Mutations in a nanobody modelled against a PIN domain-containing protein from Opitutaceae

Target sequence: MLLDTSFLISFVDPTRKHHAVAVQFFKFFASEGIPLFLSTIAAAEFHQKQPVGDLPLDAMLVLPFNLSDAMRAAELDWVRHKGAEGVPRDALKDDFKLLGQAKANDLAYVITEDATSLHKFCMELNQTRKLSTRAIKLEDGFDKSYFDPAGQHDFEESLGEPPPPAS

Starting nanobody (the binder), numbered sequentially along the chain: QVQLVESGGGLVQAGGSLRLSCVVSGSTSGVRVFGWYRQAPGKQRELVAAIIRGGRPVYVDSVKGRFTISKDNAKKTVYLQMNSLKPEDTADYFCNLALSNPRLYAVWGQGTQVTVSS

Here is the predicted structure of the unmutated complex.
Amino acid sequence: MLLDTSFLISFVDPTRKHHAVAVQFFKFFASEGIPLFLSTIAAAEFHQKQPVGDLPLDAMLVLPFNLSDAMRAAELDWVRHKGAEGVPRDALKDDFKLLGQAKANDLAYVITEDATSLHKFCMELNQTRKLSTRAIKLEDGFDKSYFDPAGQHDFEESLGEPPPPAS
Amino acid sequence: QVQLVESGGGLVQAGGSLRLSCVVSGSTSGVRVFGWYRQAPGKQRELVAAIIRGGRPVYVDSVKGRFTISKDNAKKTVYLQMNSLKPEDTADYFCNLALSNPRLYAVWGQGTQVTVSS
């Protein structure tokens, strides 16, 4: 799971609309052994608003943005992306860097607050088959359908269960 | 049919070192992340380190610089080298794989106990 800044803010701030959902997802990932990745891009954005030490860093794998991540981000080509009209350039760049990082490291999911920017771009890149990483948004509520909570010993026998929706 | 067997745990004094091993049997097709978790008595299981695609190691902050995760593809084994051990590192250590086929799920080992005495 790659964590977007809006997820991180929703997780630490109990006044956020989707705080309870963010906590549910965090607890679920911890209990199921689904690793949580904190991009240094998201960490920098978060730290501008409040100390990164407010995050449970012992429960997260810090993922530095490296050269391979940068190359995969550039290949997504945010400059020519048709869904980028009217999006501030800085927000566009950071979202595509996160999505490029997810691609470079073969991360299955990114998690964000709502259907704007990051979620929208991820869906559009899925449609053009430039990215296989899927987006989860907090505004849809807590949803386990992307995961197999019993997968440690029974997953082979439950392969007939419906897959998550294609994006 | 992936199975994980951990070994290498034991009793060690503070400042000492241990190397944990996790032998993987079965197909590793669909594996996205090789990981180590730990669980202290009465506490929740917590993430320690992972290897993601391309062999890239990633760590939680509390072990960075002290622990090294690695893998040997020929032996189908994932290692955790633990140096400069502290009493707070005392826990059961679990090997974990995160897989996608098509849903994301995890497979766990049985664990190996590490005890760090002061």

All structures and binding outcomes described here were predicted by computation, and none was measured in an assay.

Step 1. G30->N, in CDR1, gave a variant expected to be a stronger binder than the starting design, and it became the parent. Neither side chain held a steady target contact. Elsewhere, binder N96 gained a hydrogen bond to the backbone of target G33, while binder Q1 and L104 packed against target F155 and I34, respectively. Any benefit was therefore probably indirect.

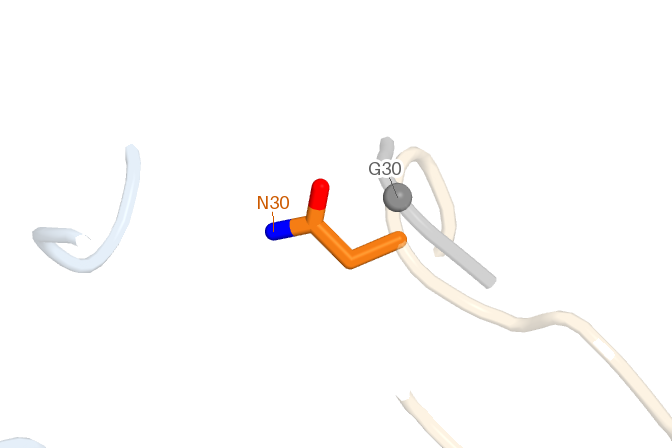
G30->N, with no target residue near enough to draw; close-ups show the old side chain in gray, the new one in orange and target residues in blue. Here and below, any dashes link polar atoms that lie close in one sampled model; the description keeps to bonds found in a majority of the models.

Step 2. With I52->D in CDR2, the nanobody was expected to be a much weaker binder, and the parent was retained. Isoleucine had packed against target F37 and N105, whereas the variant could not be placed reliably on the target. Burying a carboxylate beside an aromatic ring probably cost hydration without supplying a charged partner.

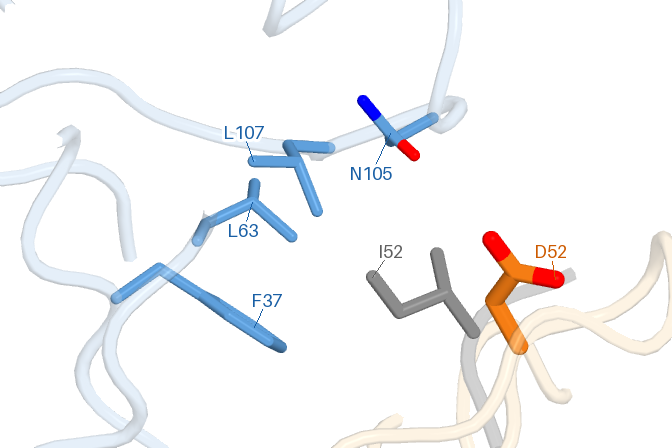
I52->D laid onto the parent's pose, with target F37, L63, N105 and L107.

Step 3. V33->T, in CDR1, left predicted binding about the same and was not kept. Valine had packed against target P35 and F37; the similarly shaped but more polar threonine retained only P35. Binder Q1 also lost its contact with target F155.

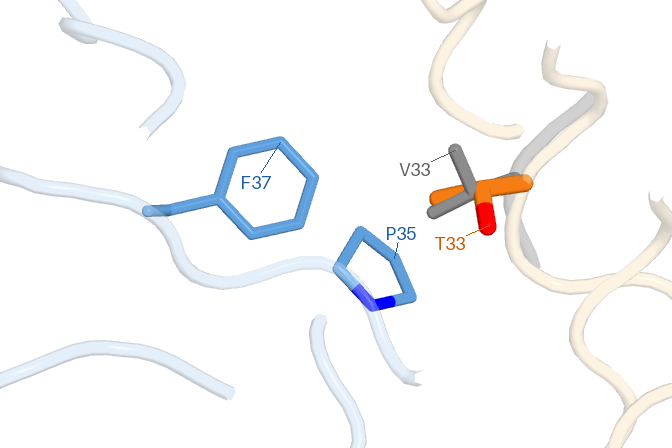
V33->T beside target P35 and F37.

Step 4. The CDR2 mutation V58->A was expected to make a stronger binder and was carried forward. Alanine still packed against target L61, so a methyl group appeared sufficient there. Binder S62 gained a backbone hydrogen bond with target D58, while binder Q1 and R53 lost packing against target F155 and D106. The smaller side chain may have let the surfaces settle differently.

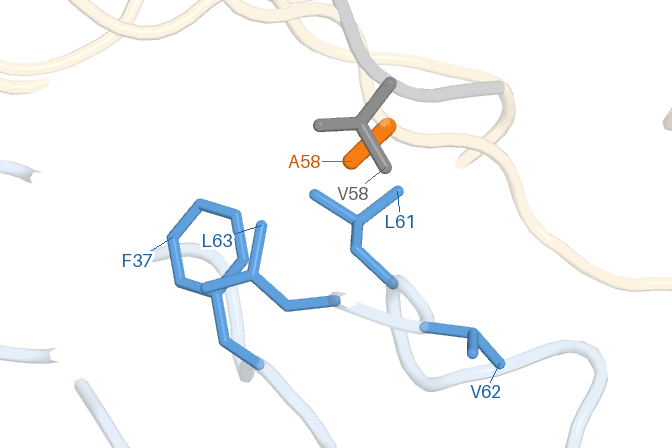
V58->A with target F37, L61, V62 and L63.

Step 5. R32->Y + R56->H + S100->R + L104->A produced what was expected to be a far weaker binder, and the set was discarded. No reliable pose emerged. In the parent, binder R32 and R56 had formed salt bridges with target D106 and D69, L104 had packed against target I34 and Y109, and S100 had only grazed target A108. Losing charge pairing and hydrophobic bulk together was a plausible cause, although no single mutation could be blamed.

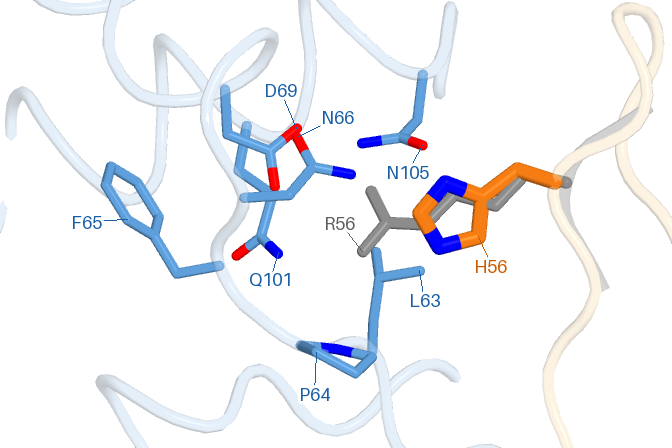
R56->H, one of this step's mutations, near target L63, P64, D69 and N105.

Step 6. A weaker binder was expected from L104->E in CDR3, so the parent stood. Leucine had packed against target I34 and Y109, with its backbone hydrogen-bonded to those of target Y146 and D148. Glutamate lost these contacts and lay against target P149 in a shifted pose. Binder N101 picked up contacts with target D148 and P149, but R103 and Y105 each lost a hold nearby. The charge probably did not suit leucine's largely nonpolar site.

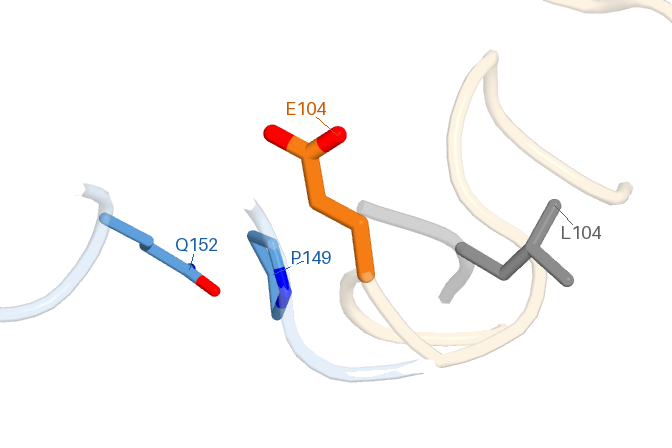
L104->E, with the parent laid onto the new pose, near target P149 and Q152.

Step 7. R32->V, in CDR1, was also expected to yield a weaker binder and was dropped. Arginine had formed a salt bridge with target D106, hydrogen-bonded to its backbone and packed against target A108. Valine, short and uncharged, only brushed D106, which likely explained the decline. CDR3 contacts also rearranged, with binder L104 losing its backbone bond to target D148 and R103 gaining one.

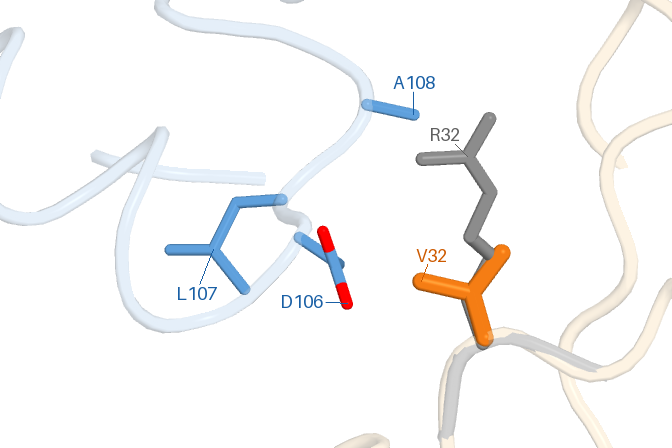
R32->V with target D106, L107 and A108.

Step 8. The variant carrying G54->N in CDR2 was expected to be a stronger binder and became the parent. Glycine had made no lasting contact, whereas asparagine hydrogen-bonded to target N105 and to the backbone of target A104. Its short amide side chain apparently reached polar groups that this position had left unused.

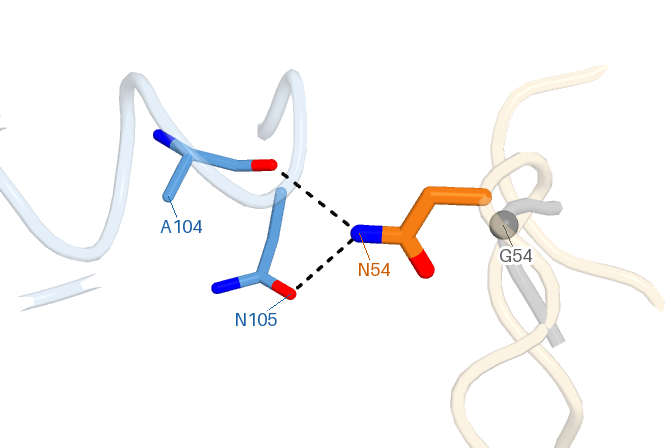
G54->N beside target A104 and N105.

Step 9. V33->T, tried on the new parent, again made no appreciable difference to predicted binding and was not adopted. This time threonine kept both of valine's packing partners, target P35 and F37, although binder A98 lost its packing against P35. The site seemed to tolerate either small branched side chain.

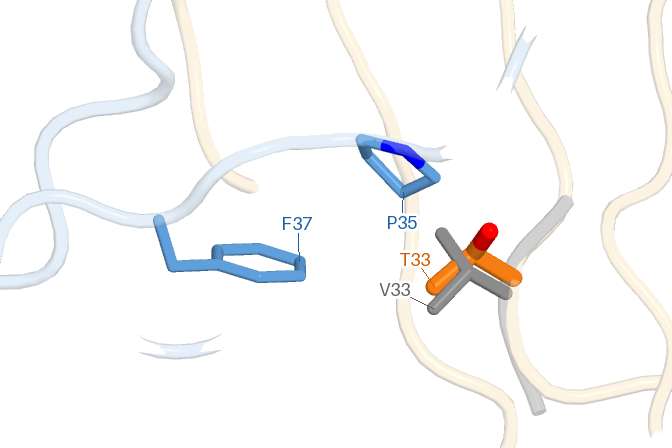
V33->T with target P35 and F37.

Step 10. Predicted binding was essentially unchanged by L99->I in CDR3, and the parent remained. Neither isomer touched the target consistently. Binder L104 gained a backbone hydrogen bond with target F147, while R103 lost packing against target Y146 and F147, and A98 against target P35.

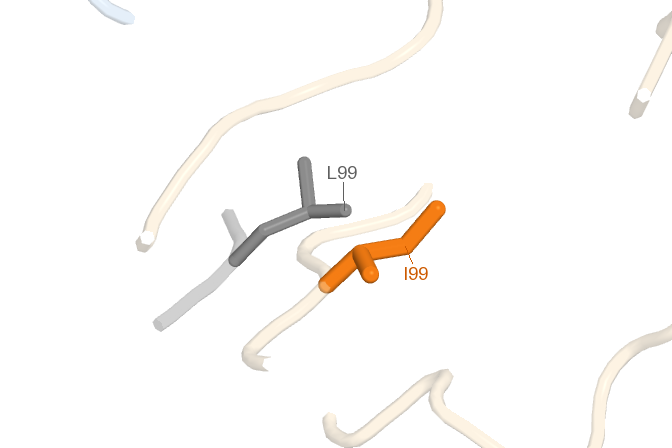
L99->I, with no target residue within drawing distance.

Step 11. V33->T + F34->S + I52->V + Y59->I was expected to give a stronger binder, and all four mutations were carried forward. Binder T33 still packed against target P35 and F37, and V52 against target F37 and N105. Position 34 had no steady contact before or after, and position 59 stayed marginal, with I59 grazing only target L61.

Elsewhere, binder P102 gained a backbone hydrogen bond with target Y109 and packing against target R134, and R53 packed against target D106 again. Binder A98 and L104 lost packing against target P35 and F147. The new contacts may have accounted for the gain, but it could not be assigned to one mutation; V33->T alone had been neutral in earlier parents.

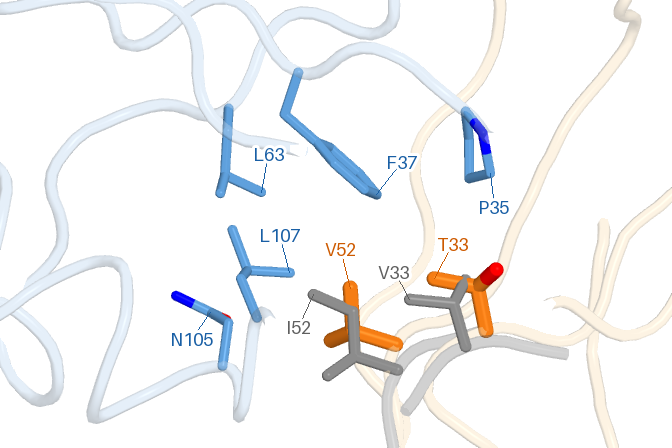
I52->V + V33->T with target P35, F37, L63, N105 and L107.

Step 12. R53->K, in CDR2, was expected to bind about as well as the parent and was not kept. Lysine reproduced both the packing and the salt bridge with target D106, suggesting that either long, positively charged side chain could serve.

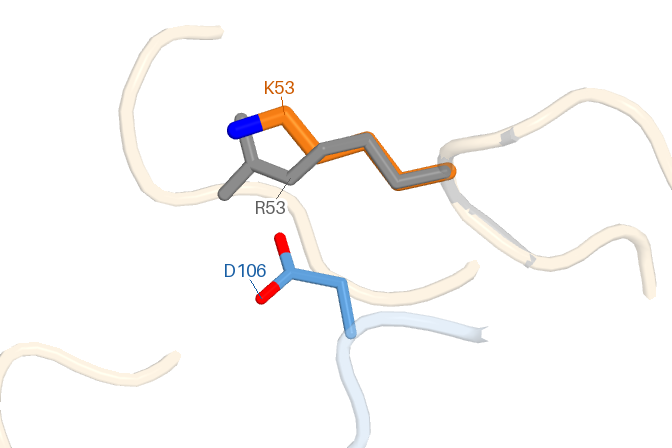
R53->K beside target D106.

Step 13. N54->L + R56->T + I59->N + L104->R was expected to make a much weaker binder and was set aside. The variant had no dependable pose. The set removed the amide through which binder N54 bonded to target A104 and N105, and the charge pairing R56 with target D69. It also placed a charge where L104 had packed against target F29, I34 and Y109. Position 59 had little contact to lose, but the individual effects were not separated.

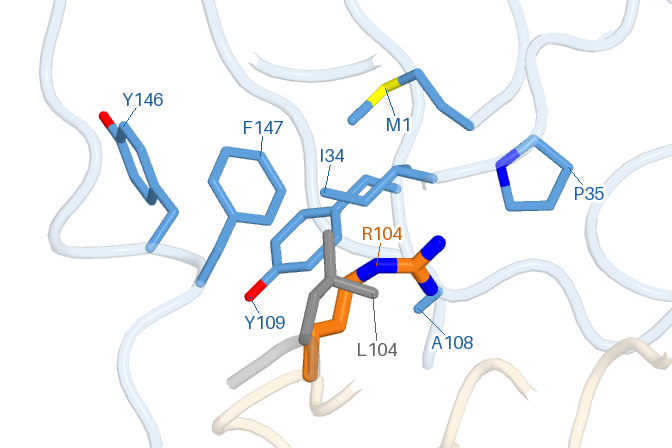
L104->R, one of this step's mutations, with target residues including I34, Y109, Y146 and F147.

Step 14. After I59->V in CDR2, expected binding was comparable, and the parent was retained. Both side chains made only glancing contact with target L61, consistent with a peripheral position.

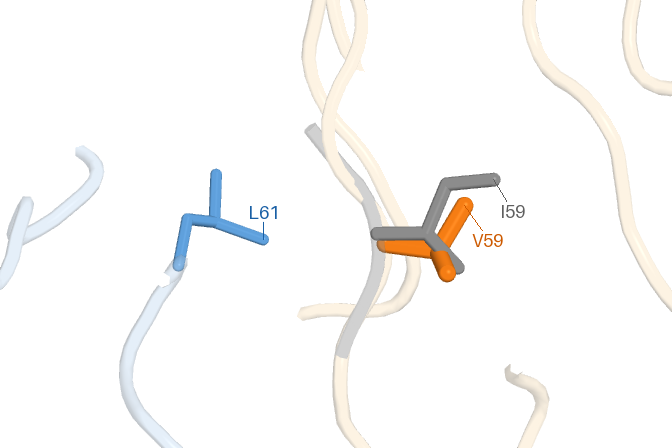
I59->V near target L61.

Step 15. The CDR3 variant A106->G was expected to be a weaker binder and was not carried forward. Alanine had lightly touched target E32, G33 and F147; glycine grazed only E32. Binder L104 and W108 gained packing, but N54 and N96 lost hydrogen bonds to target N105 and G33, and R53 lost packing against target D106. Glycine's flexibility may have loosened the loop and disturbed contacts beyond it.

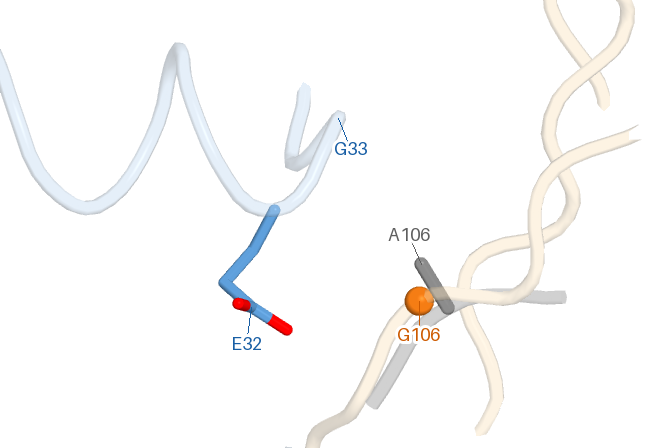
A106->G near target E32 and G33.

Step 16. From R32->N + A50->I + R56->L + A98->Y, a far weaker binder was expected, and the parent stayed. No trustworthy pose was obtained. The arginines that had paired with target D106 and D69 were gone. Bulky residues also replaced binder A50, which had grazed target L61, and A98, which had grazed target G33, I34 and P35. Lost salt bridges, crowding or both could have been responsible.

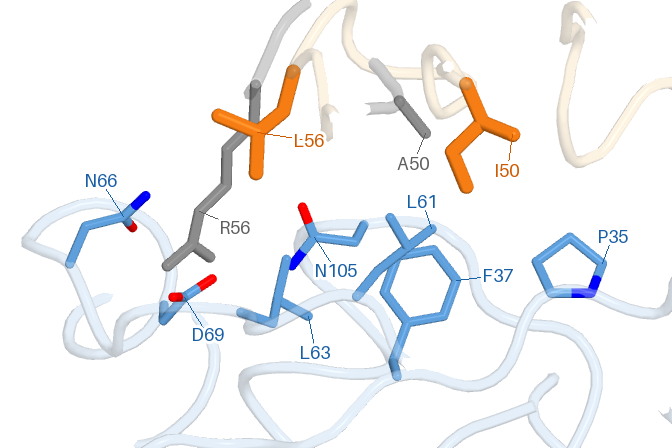
R56->L + A50->I with target residues including F37, L61, L63 and D69.

Step 17. L104->H was expected to result in a weaker binder and was not kept. Histidine preserved the backbone bonds to target Y146 and D148 and packed against target I34, Y109 and F147, but lost leucine's contact with target F29. Binder P102 also lost its contacts with target Y109 and R134, and Y105 with target G151. The flat, more polar ring probably fitted this hydrophobic site less well.

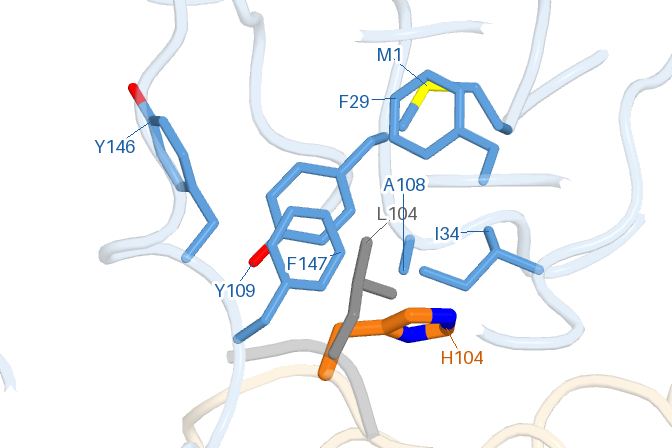
L104->H among target residues including F29, I34, Y109 and F147.

Step 18. R56->Y + A98->N + N101->G + Y105->W gave a variant expected to be a weaker binder, leaving the parent in place. The pose shifted. Binder Y56 kept the packing against target L63 and P64 but lost the salt bridge to D69 and the bond to the P64 backbone. Binder N98 gained a hydrogen bond to the backbone of target G33, G101 gave up faint contacts with target H153 and F155, and W105 kept target D148 but not G151. Binder L47 gained packing against target P35, while P102 lost target Y109 and R134. The missing salt bridge may have contributed, but was not tested alone.

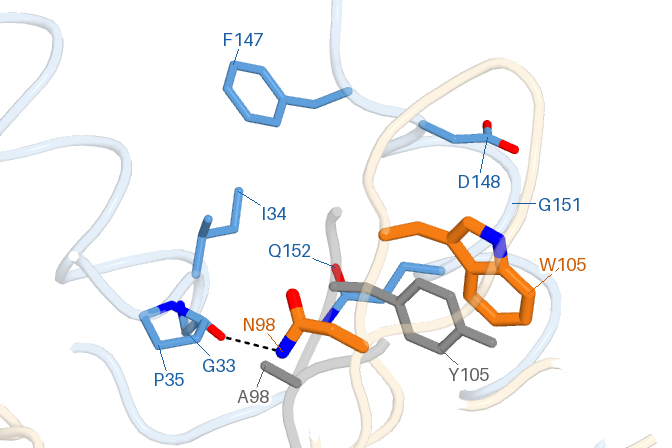
Y105->W + A98->N with target residues including G33, P35, D148 and G151.

The best design came from step 11 and carried G30->N + V33->T + F34->S + I52->V + G54->N + V58->A + Y59->I. It was expected to be a much stronger binder than the starting nanobody, and its interface was modelled with confidence.

Final sequence: QVQLVESGGGLVQAGGSLRLSCVVSGSTSNVRTSGWYRQAPGKQRELVAAIVRNGRPAIVDSVKGRFTISKDNAKKTVYLQMNSLKPEDTADYFCNLALSNPRLYAVWGQGTQVTVSS

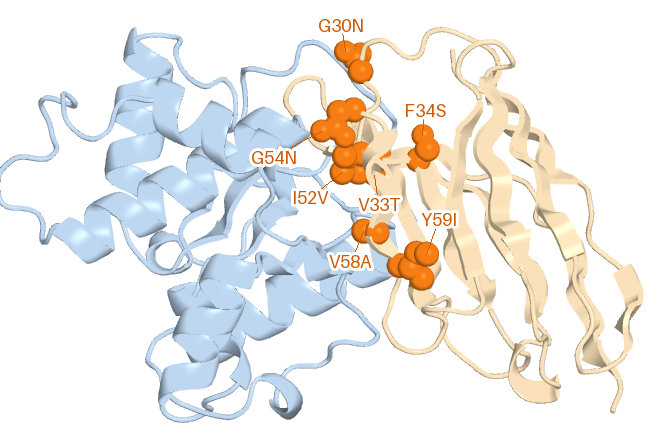
The whole final complex, with the target in pale blue, the binder in pale orange and side chains that differ from the start as orange spheres.

Against this target, the predictions favored positive charge facing its aspartates: arginine at binder position 32 and arginine or lysine at 53 for target D106, and arginine at 56 for target D69, although 56 was only changed in combinations. They also favored asparagine at binder position 54 for hydrogen bonds to target A104 and N105.

On the nonpolar surface around target P35, F37 and L61, the preferred binder residues were compact: valine or threonine at 33, isoleucine or valine at 52, and alanine at 58. In CDR3, the predictions favored leucine at 104 against target F29, I34 and Y109, with its backbone paired to target Y146 and D148 and its neighbors P102, R103 and Y105 extending the contact. Binder Y37 and N96 bonded to the backbone of target G33 but were never varied. Asparagine at binder position 30 appeared to help indirectly, and positions 59 and 99 tolerated conservative swaps.

The changes to avoid, by these predictions, were aspartate at binder position 52, glutamate or histidine at 104, valine at 32, glycine at 106, and combinations that removed several anchoring side chains at once.